# Fitting a helical minibinder to a DUF721 domain

The site on this DUF721 domain-containing protein, from an unclassified Acidobacteriota bacterium, posed a mixed chemical problem. Its helices offered nonpolar side chains interspersed with arginines, so a binder had to cover an oily surface while accommodating positive charge.

Target sequence: MERIDVTAPRAIVLALNRQPTTAGKVLFAWTLSAGAPLARAARASWHDGVLYLDPRTDTWRRELVRARPTLLGRLGGLLGPDAVRTIVITGTEDAR

Starting 64-residue minibinder: SYDYMLKKVKKLIKKLRKEYFGEDDDDDDDDDDDDLDDVIDEFLSQNPSFRDPLFREVEKALAA

All structures and binding changes came from computer prediction, not the lab. Each variant was built on, and compared with, the baseline: the best design up to that point. Substitutions always refer to the binder.

## 1. Y20L, E23V, E42R

Y20L, E23V and E42R left predicted affinity about level, and the baseline stayed. Binder Y20 had rested against target P9 and V13, whereas leucine only grazed V13. Valine at 23 gave up a salt bridge to target R74, and position 42 made no lasting contact either way. Neither the tyrosine nor the salt bridge seemed essential.

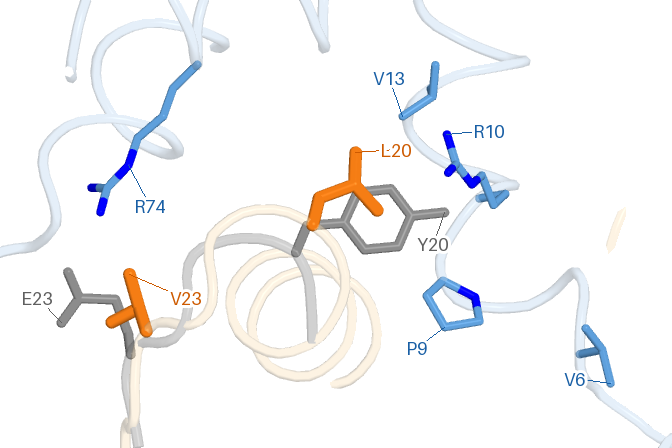
Y20L and E23V near target P9, V13 and R74, with old side chains gray, new ones orange and target residues blue. In every panel, a dashed line is a polar contact in that particular model; the text counts only contacts that most of the models share.

## 2. L54F, K60E

The L54F, K60E variant was predicted to bind more strongly and became the baseline. In binder helix 3, L54 had reached only target F28, while phenylalanine spanned I12, A15, L16 and F28. Position 60 had no consistent partner before or after. The ring filling a nonpolar hollow was the likelier cause, although the substitutions were not separated.

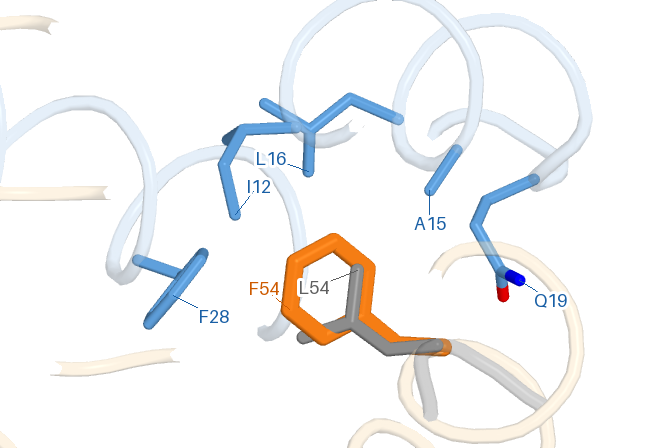
L54F among target I12, A15, L16, Q19 and F28.

## 3. F21Y, L36M, F54N

With F21Y, L36M and F54N, modelled engagement of the target waned sharply, and the variant was dropped. It could not be placed reliably, so its contacts were unknown. Binder F21 had lain against target S33, R74 and L78, and L36 against G35 and A36. Replacing the buried F54 ring with a small polar amide was a plausible culprit, as was the added hydroxyl at 21.

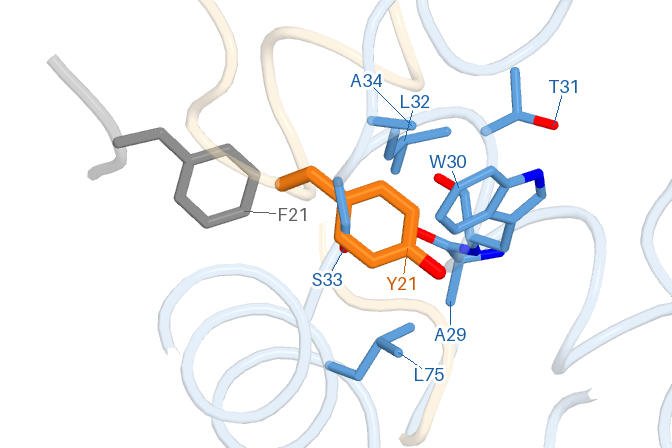
F21Y near target L32, S33 and L75, overlaid on the baseline's pose.

## 4. E19S, Y20Q, F43L

After E19S, Y20Q and F43L, computed binding appeared unchanged, so the baseline stood. In binder helix 2, leucine at 43 kept contact with target L27 and F28 but lost G24. Glutamine at 20 still met target P9, and position 19 remained marginal. Neither aromatic ring appeared to be required.

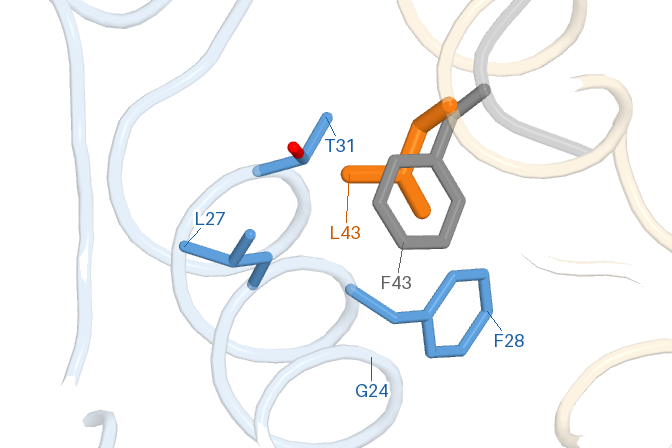
F43L beside target G24, L27, F28 and T31.

## 5. F21E, P53S

F21E with P53S was expected to bind worse and was set aside. Glutamate lost the phenylalanine's contacts with target S33 and L78 and only brushed R74, while binder E23 lost its salt bridge to that arginine. Position 53 stayed peripheral. An opposite charge near R74 was apparently no replacement for a ring covering nonpolar surface.

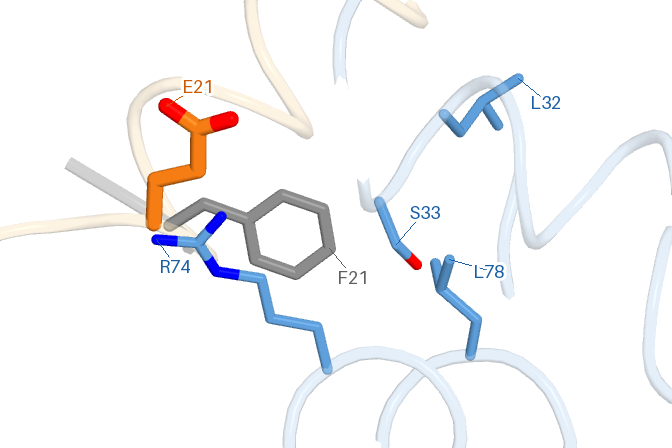
F21E near target L32, S33, R74 and L78.

## 6. Y20H, F21K, A61I

Y20H, F21K and A61I lowered predicted affinity and were not kept. Lysine at 21 scarcely reached target R74, and histidine at 20 left P9 and V13. Isoleucine at 61 added target A15 and R18 to the alanine's A11 and L14, but any benefit was probably outweighed by the losses on binder helix 1.

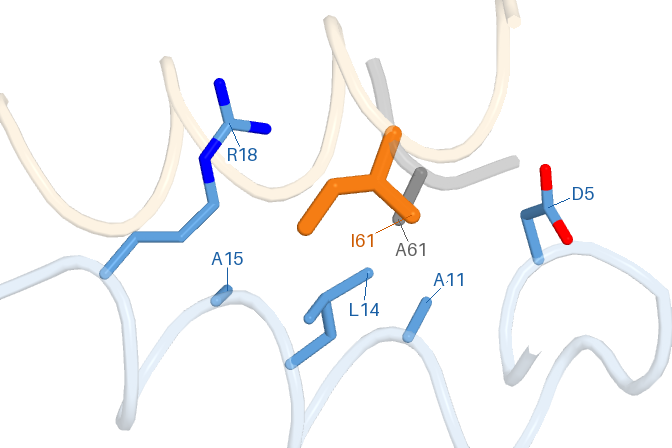
A61I beside target A11, L14, A15 and R18.

## 7. V39W, F54T

The V39W, F54T variant was predicted to bind far less strongly and was discarded. No dependable binding arrangement emerged. Threonine may have been too small and polar for the hollow that binder F54 filled, and tryptophan too bulky where V39 had met target A36 and R40.

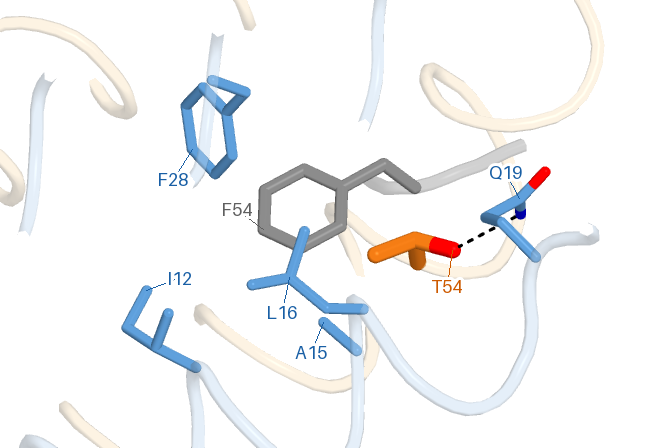
F54T among target I12, A15, L16, Q19 and F28.

## 8. K15R, F50L

Modelled engagement fell steeply with K15R and F50L, leaving the baseline in place. Binder F50 had touched target L16, Q19, G24, K25 and F28, whereas leucine kept only G24. Arginine at 15 lost the lysine's faint contacts with target A8 and P9. The binder also shifted, and its R17 lost a hydrogen bond to target L32, suggesting that the ring at 50 helped seat the whole molecule.

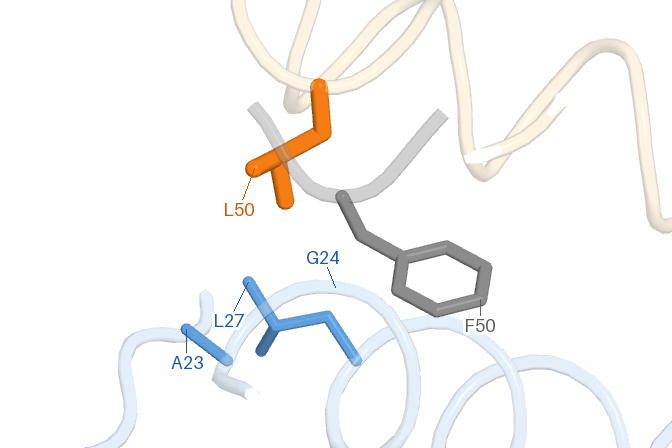
F50L near target A23, G24 and L27, with the old binder overlaid on the new pose.

## 9. R17M, F43W

After R17M and F43W, computed binding appeared much reduced, and neither was retained. Binder R17 had hydrogen-bonded to the backbone of target L32 and S33. Methionine still touched L32 and removed a like charge near target R74, but its side chain could not donate those bonds. Tryptophan at 43 lost target L27, so either change could have been responsible.

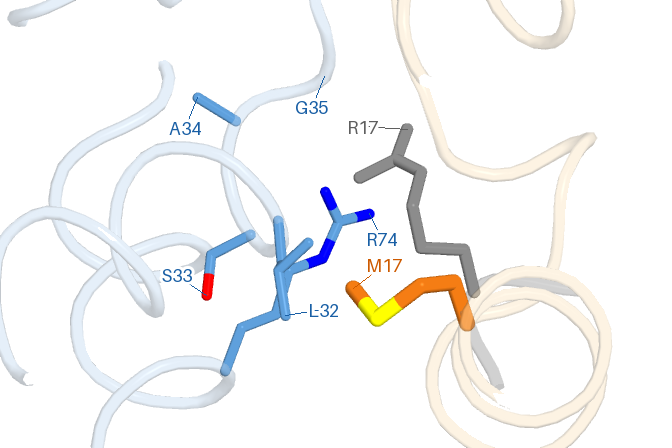
R17M beside target L32, S33, A34, G35 and R74.

## 10. D35A, L36M, A61V

With D35A, L36M and A61V, the binder was expected to bind better, and all three entered the baseline. Methionine at 36 added target T31 to the leucine's G35 and A36. Valine at 61 offered more nonpolar surface to the same partners, target A11 and L14, while alanine at 35 loosened a contact with target R40. Closer nonpolar fit may explain the gain, but no substitution could be credited alone.

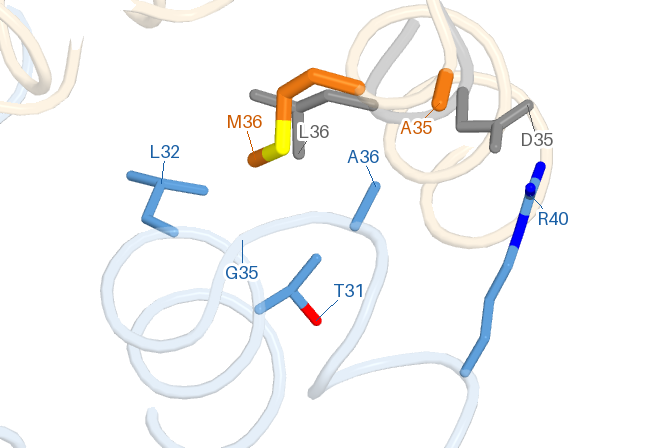
L36M and D35A near target T31, G35, A36 and R40.

## 11. L44Y, F50L, P53Y

L44Y, F50L and P53Y brought a large loss in predicted affinity and were rejected. Leucine at 50 again held only target G24, releasing L16, K25 and F28. Tyrosine at 44 kept the contact with target F28, and tyrosine at 53 found no regular partner. The repeat strengthened the case for F50.

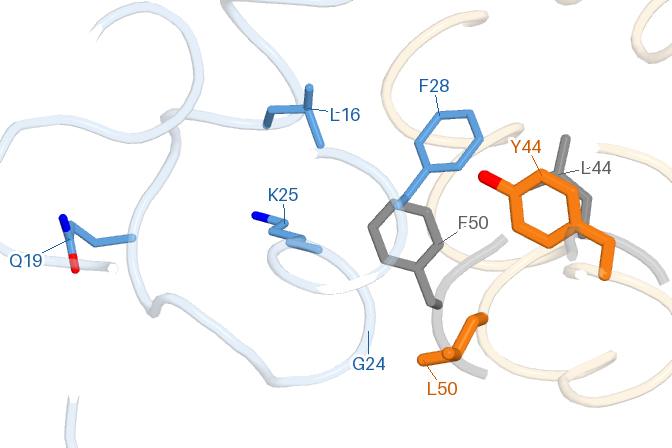
F50L and L44Y near target L16, G24, K25 and F28.

## 12. E23Q, F50Y, E57N

The E23Q, F50Y, E57N variant was predicted to bind less strongly and was not adopted. Tyrosine at 50 gained a hydrogen bond to target Q19 but lost L16. The two amides gave up salt bridges, from position 23 to target R74 and from 57 to target R18. Since E23V had been tolerated, suspicion fell more on positions 50 and 57.

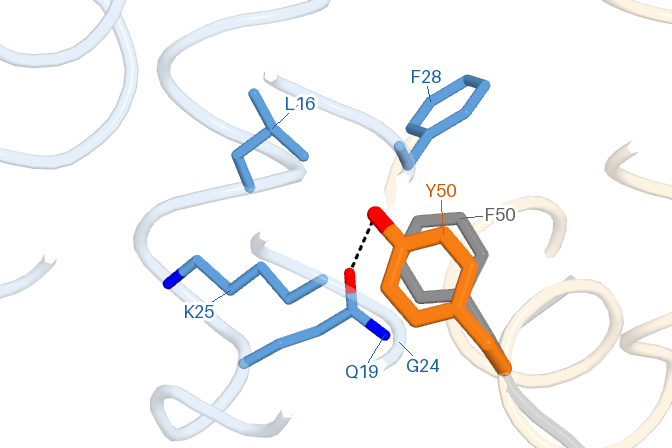
F50Y among target L16, Q19, G24, K25 and F28.

## 13. F43T, F50W

With F43T and F50W, modelled engagement weakened, and the baseline remained. Tryptophan met the same target residues as binder F50, and threonine at 43 kept target L27 and F28 while adding a hydrogen bond to T31. The contacts did not explain the decline.

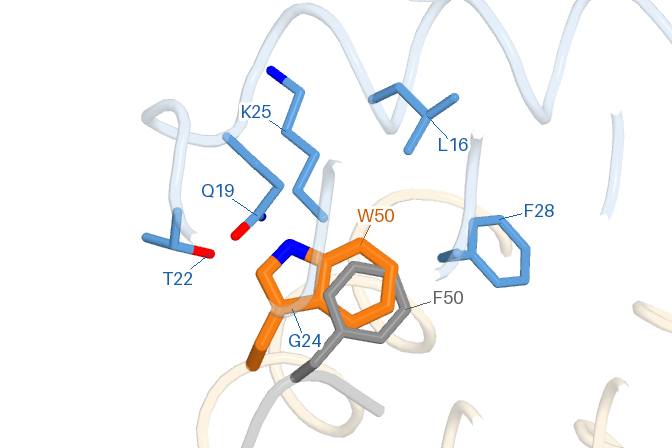
F50W among target L16, G24, K25 and F28.

## 14. R17W, F21E, D38Y

R17W, F21E and D38Y appeared to reduce computed binding greatly and were abandoned. The complex was too uncertain to interpret. Binder D38 had only skimmed target R40, so the likelier causes were the loss of the F21 ring and of the arginine that bonded to target L32.

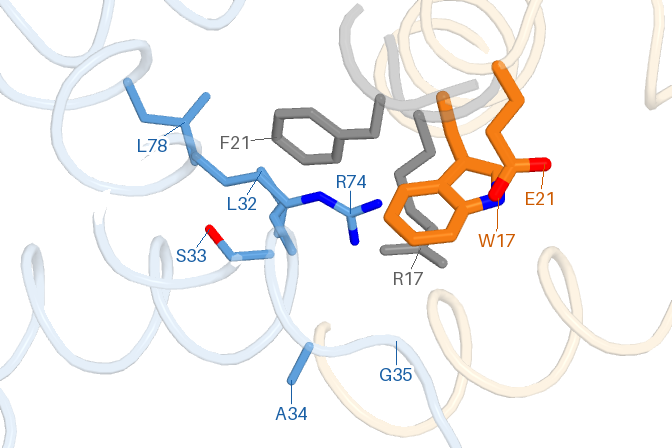
R17W and F21E near target L32, S33, R74 and L78, overlaid on the baseline's pose.

## 15. R17Y, F21Y, V58I

R17Y, F21Y and V58I were expected to weaken binding and were not carried forward. Tyrosine at 17 preserved the hydrogen bond to target L32, and isoleucine at 58 reached target I12 as well as A15. Tyrosine at 21, however, kept R74 but lost target S33 and L78, suggesting that even one hydroxyl disturbed the fit there.

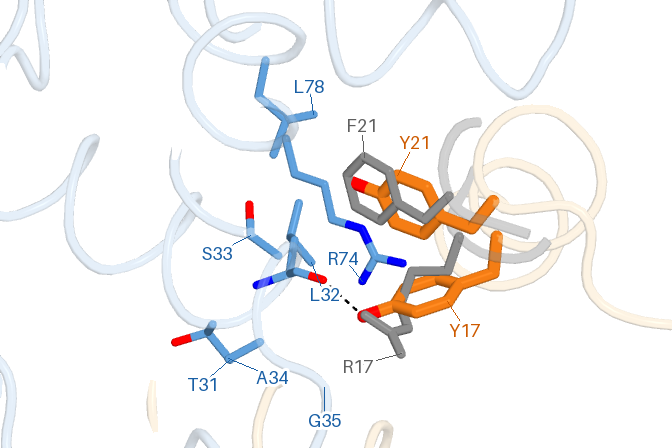
R17Y and F21Y near target L32, S33, R74 and L78.

## 16. D32E, D38E

D32E and D38E gave roughly equal predicted affinity, so the baseline was kept. The longer side chain at 38 formed a salt bridge with target R40, while loop position 32 stayed out of contact. Exposed ion pairs compete with water, which may explain why this one brought no clear gain.

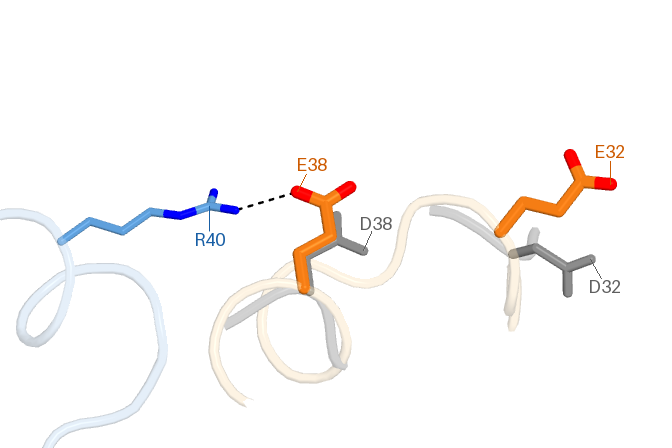
D38E and D32E, with target R40.

## 17. L12R, V39N, F50M

The L12R, V39N, F50M variant was predicted to bind far more weakly and was dropped. It yielded no trustworthy complex. Arginine put a charge where binder L12 had met target A8 and I12, asparagine made position 39 polar, and methionine removed the ring at 50. Any of these could have spoiled the nonpolar fit.

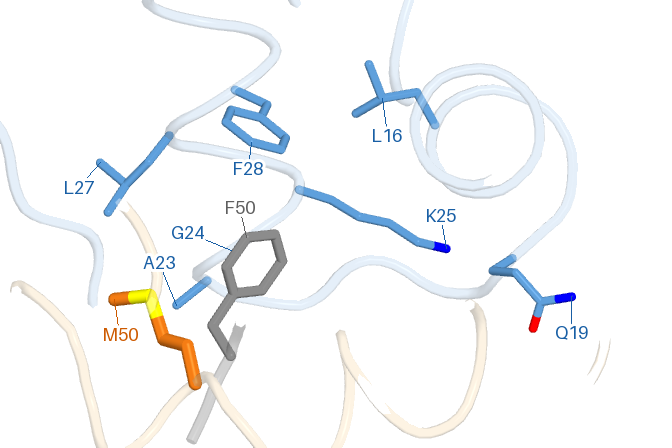
F50M near target L16, G24, K25 and F28.

## 18. I13V, F21D, L44Y

Modelled engagement dropped heavily with I13V, F21D and L44Y, and none was kept. Aspartate at 21 made no lasting contact, and binder L16 lost target L78. Valine at 13 retained target L32 but lost F28, which tyrosine at 44 now only grazed. Two nonpolar patches seemed to have been uncovered at once.

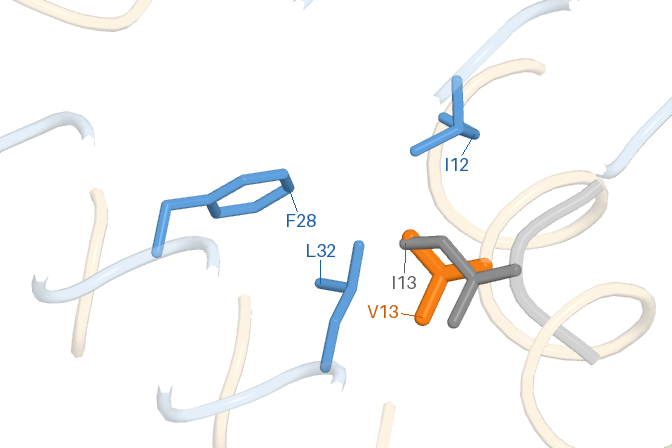
I13V beside target I12, F28 and L32.

## 19. M36V, F54Y

After M36V and F54Y, computed binding appeared far weaker, and the baseline held. No reliable placement was found. Valine may have fallen short of the methionine's reach to target T31, and tyrosine may have forced a hydroxyl into the largely nonpolar hollow around binder F54.

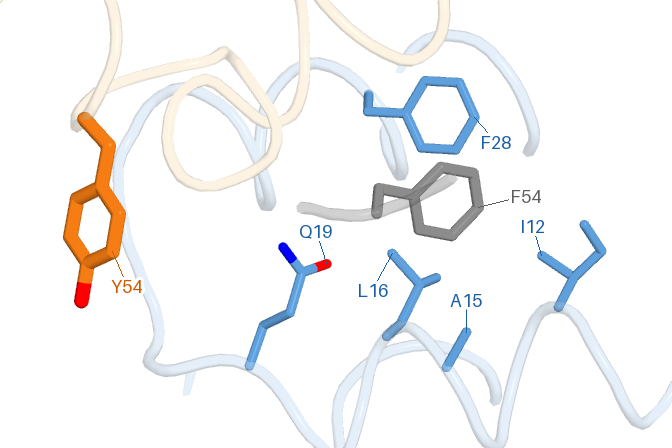
F54Y among target I12, A15, L16, Q19 and F28, overlaid on the baseline's pose.

## What the predictions favored

The best design was variant 10, carrying D35A, L36M, L54F, K60E and A61V. It was predicted to bind far better than the start, with a confidently modelled interface.

Final sequence: SYDYMLKKVKKLIKKLRKEYFGEDDDDDDDDDDDAMDDVIDEFLSQNPSFRDPFFREVEEVLAA

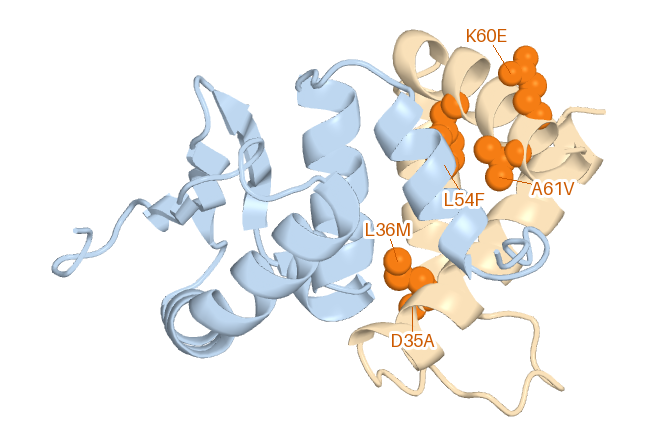
The whole final complex, with the target pale blue, the binder pale orange and side chains that differ from the start as orange spheres.

The predictions favored three phenylalanines on the binder: F21 against target S33, R74 and L78; F50 against L16, G24, K25 and F28; and F54 against I12, A15, L16, Q19 and F28. Every variant replacing one of these fared worse, even with tyrosine, although each carried other substitutions too.

Around the rings, the favored side chains were nonpolar: binder L12, I13 and L16 on helix 1, M36, V39 and L44 on helix 2, and V61 on helix 3. Position 43 accepted phenylalanine or leucine. Among polar contacts, the favored design kept binder R17 bonded to the backbone of target L32, and paired both E57 and E60 with target R18. Salt bridges to target R40 and R74 seemed optional, and binder positions 19 and 20 were permissive.

Above all, the predictions argued against trading a well-seated ring for a smaller, polar or charged side chain, even when a complementary charge or hydrogen-bond partner lay nearby.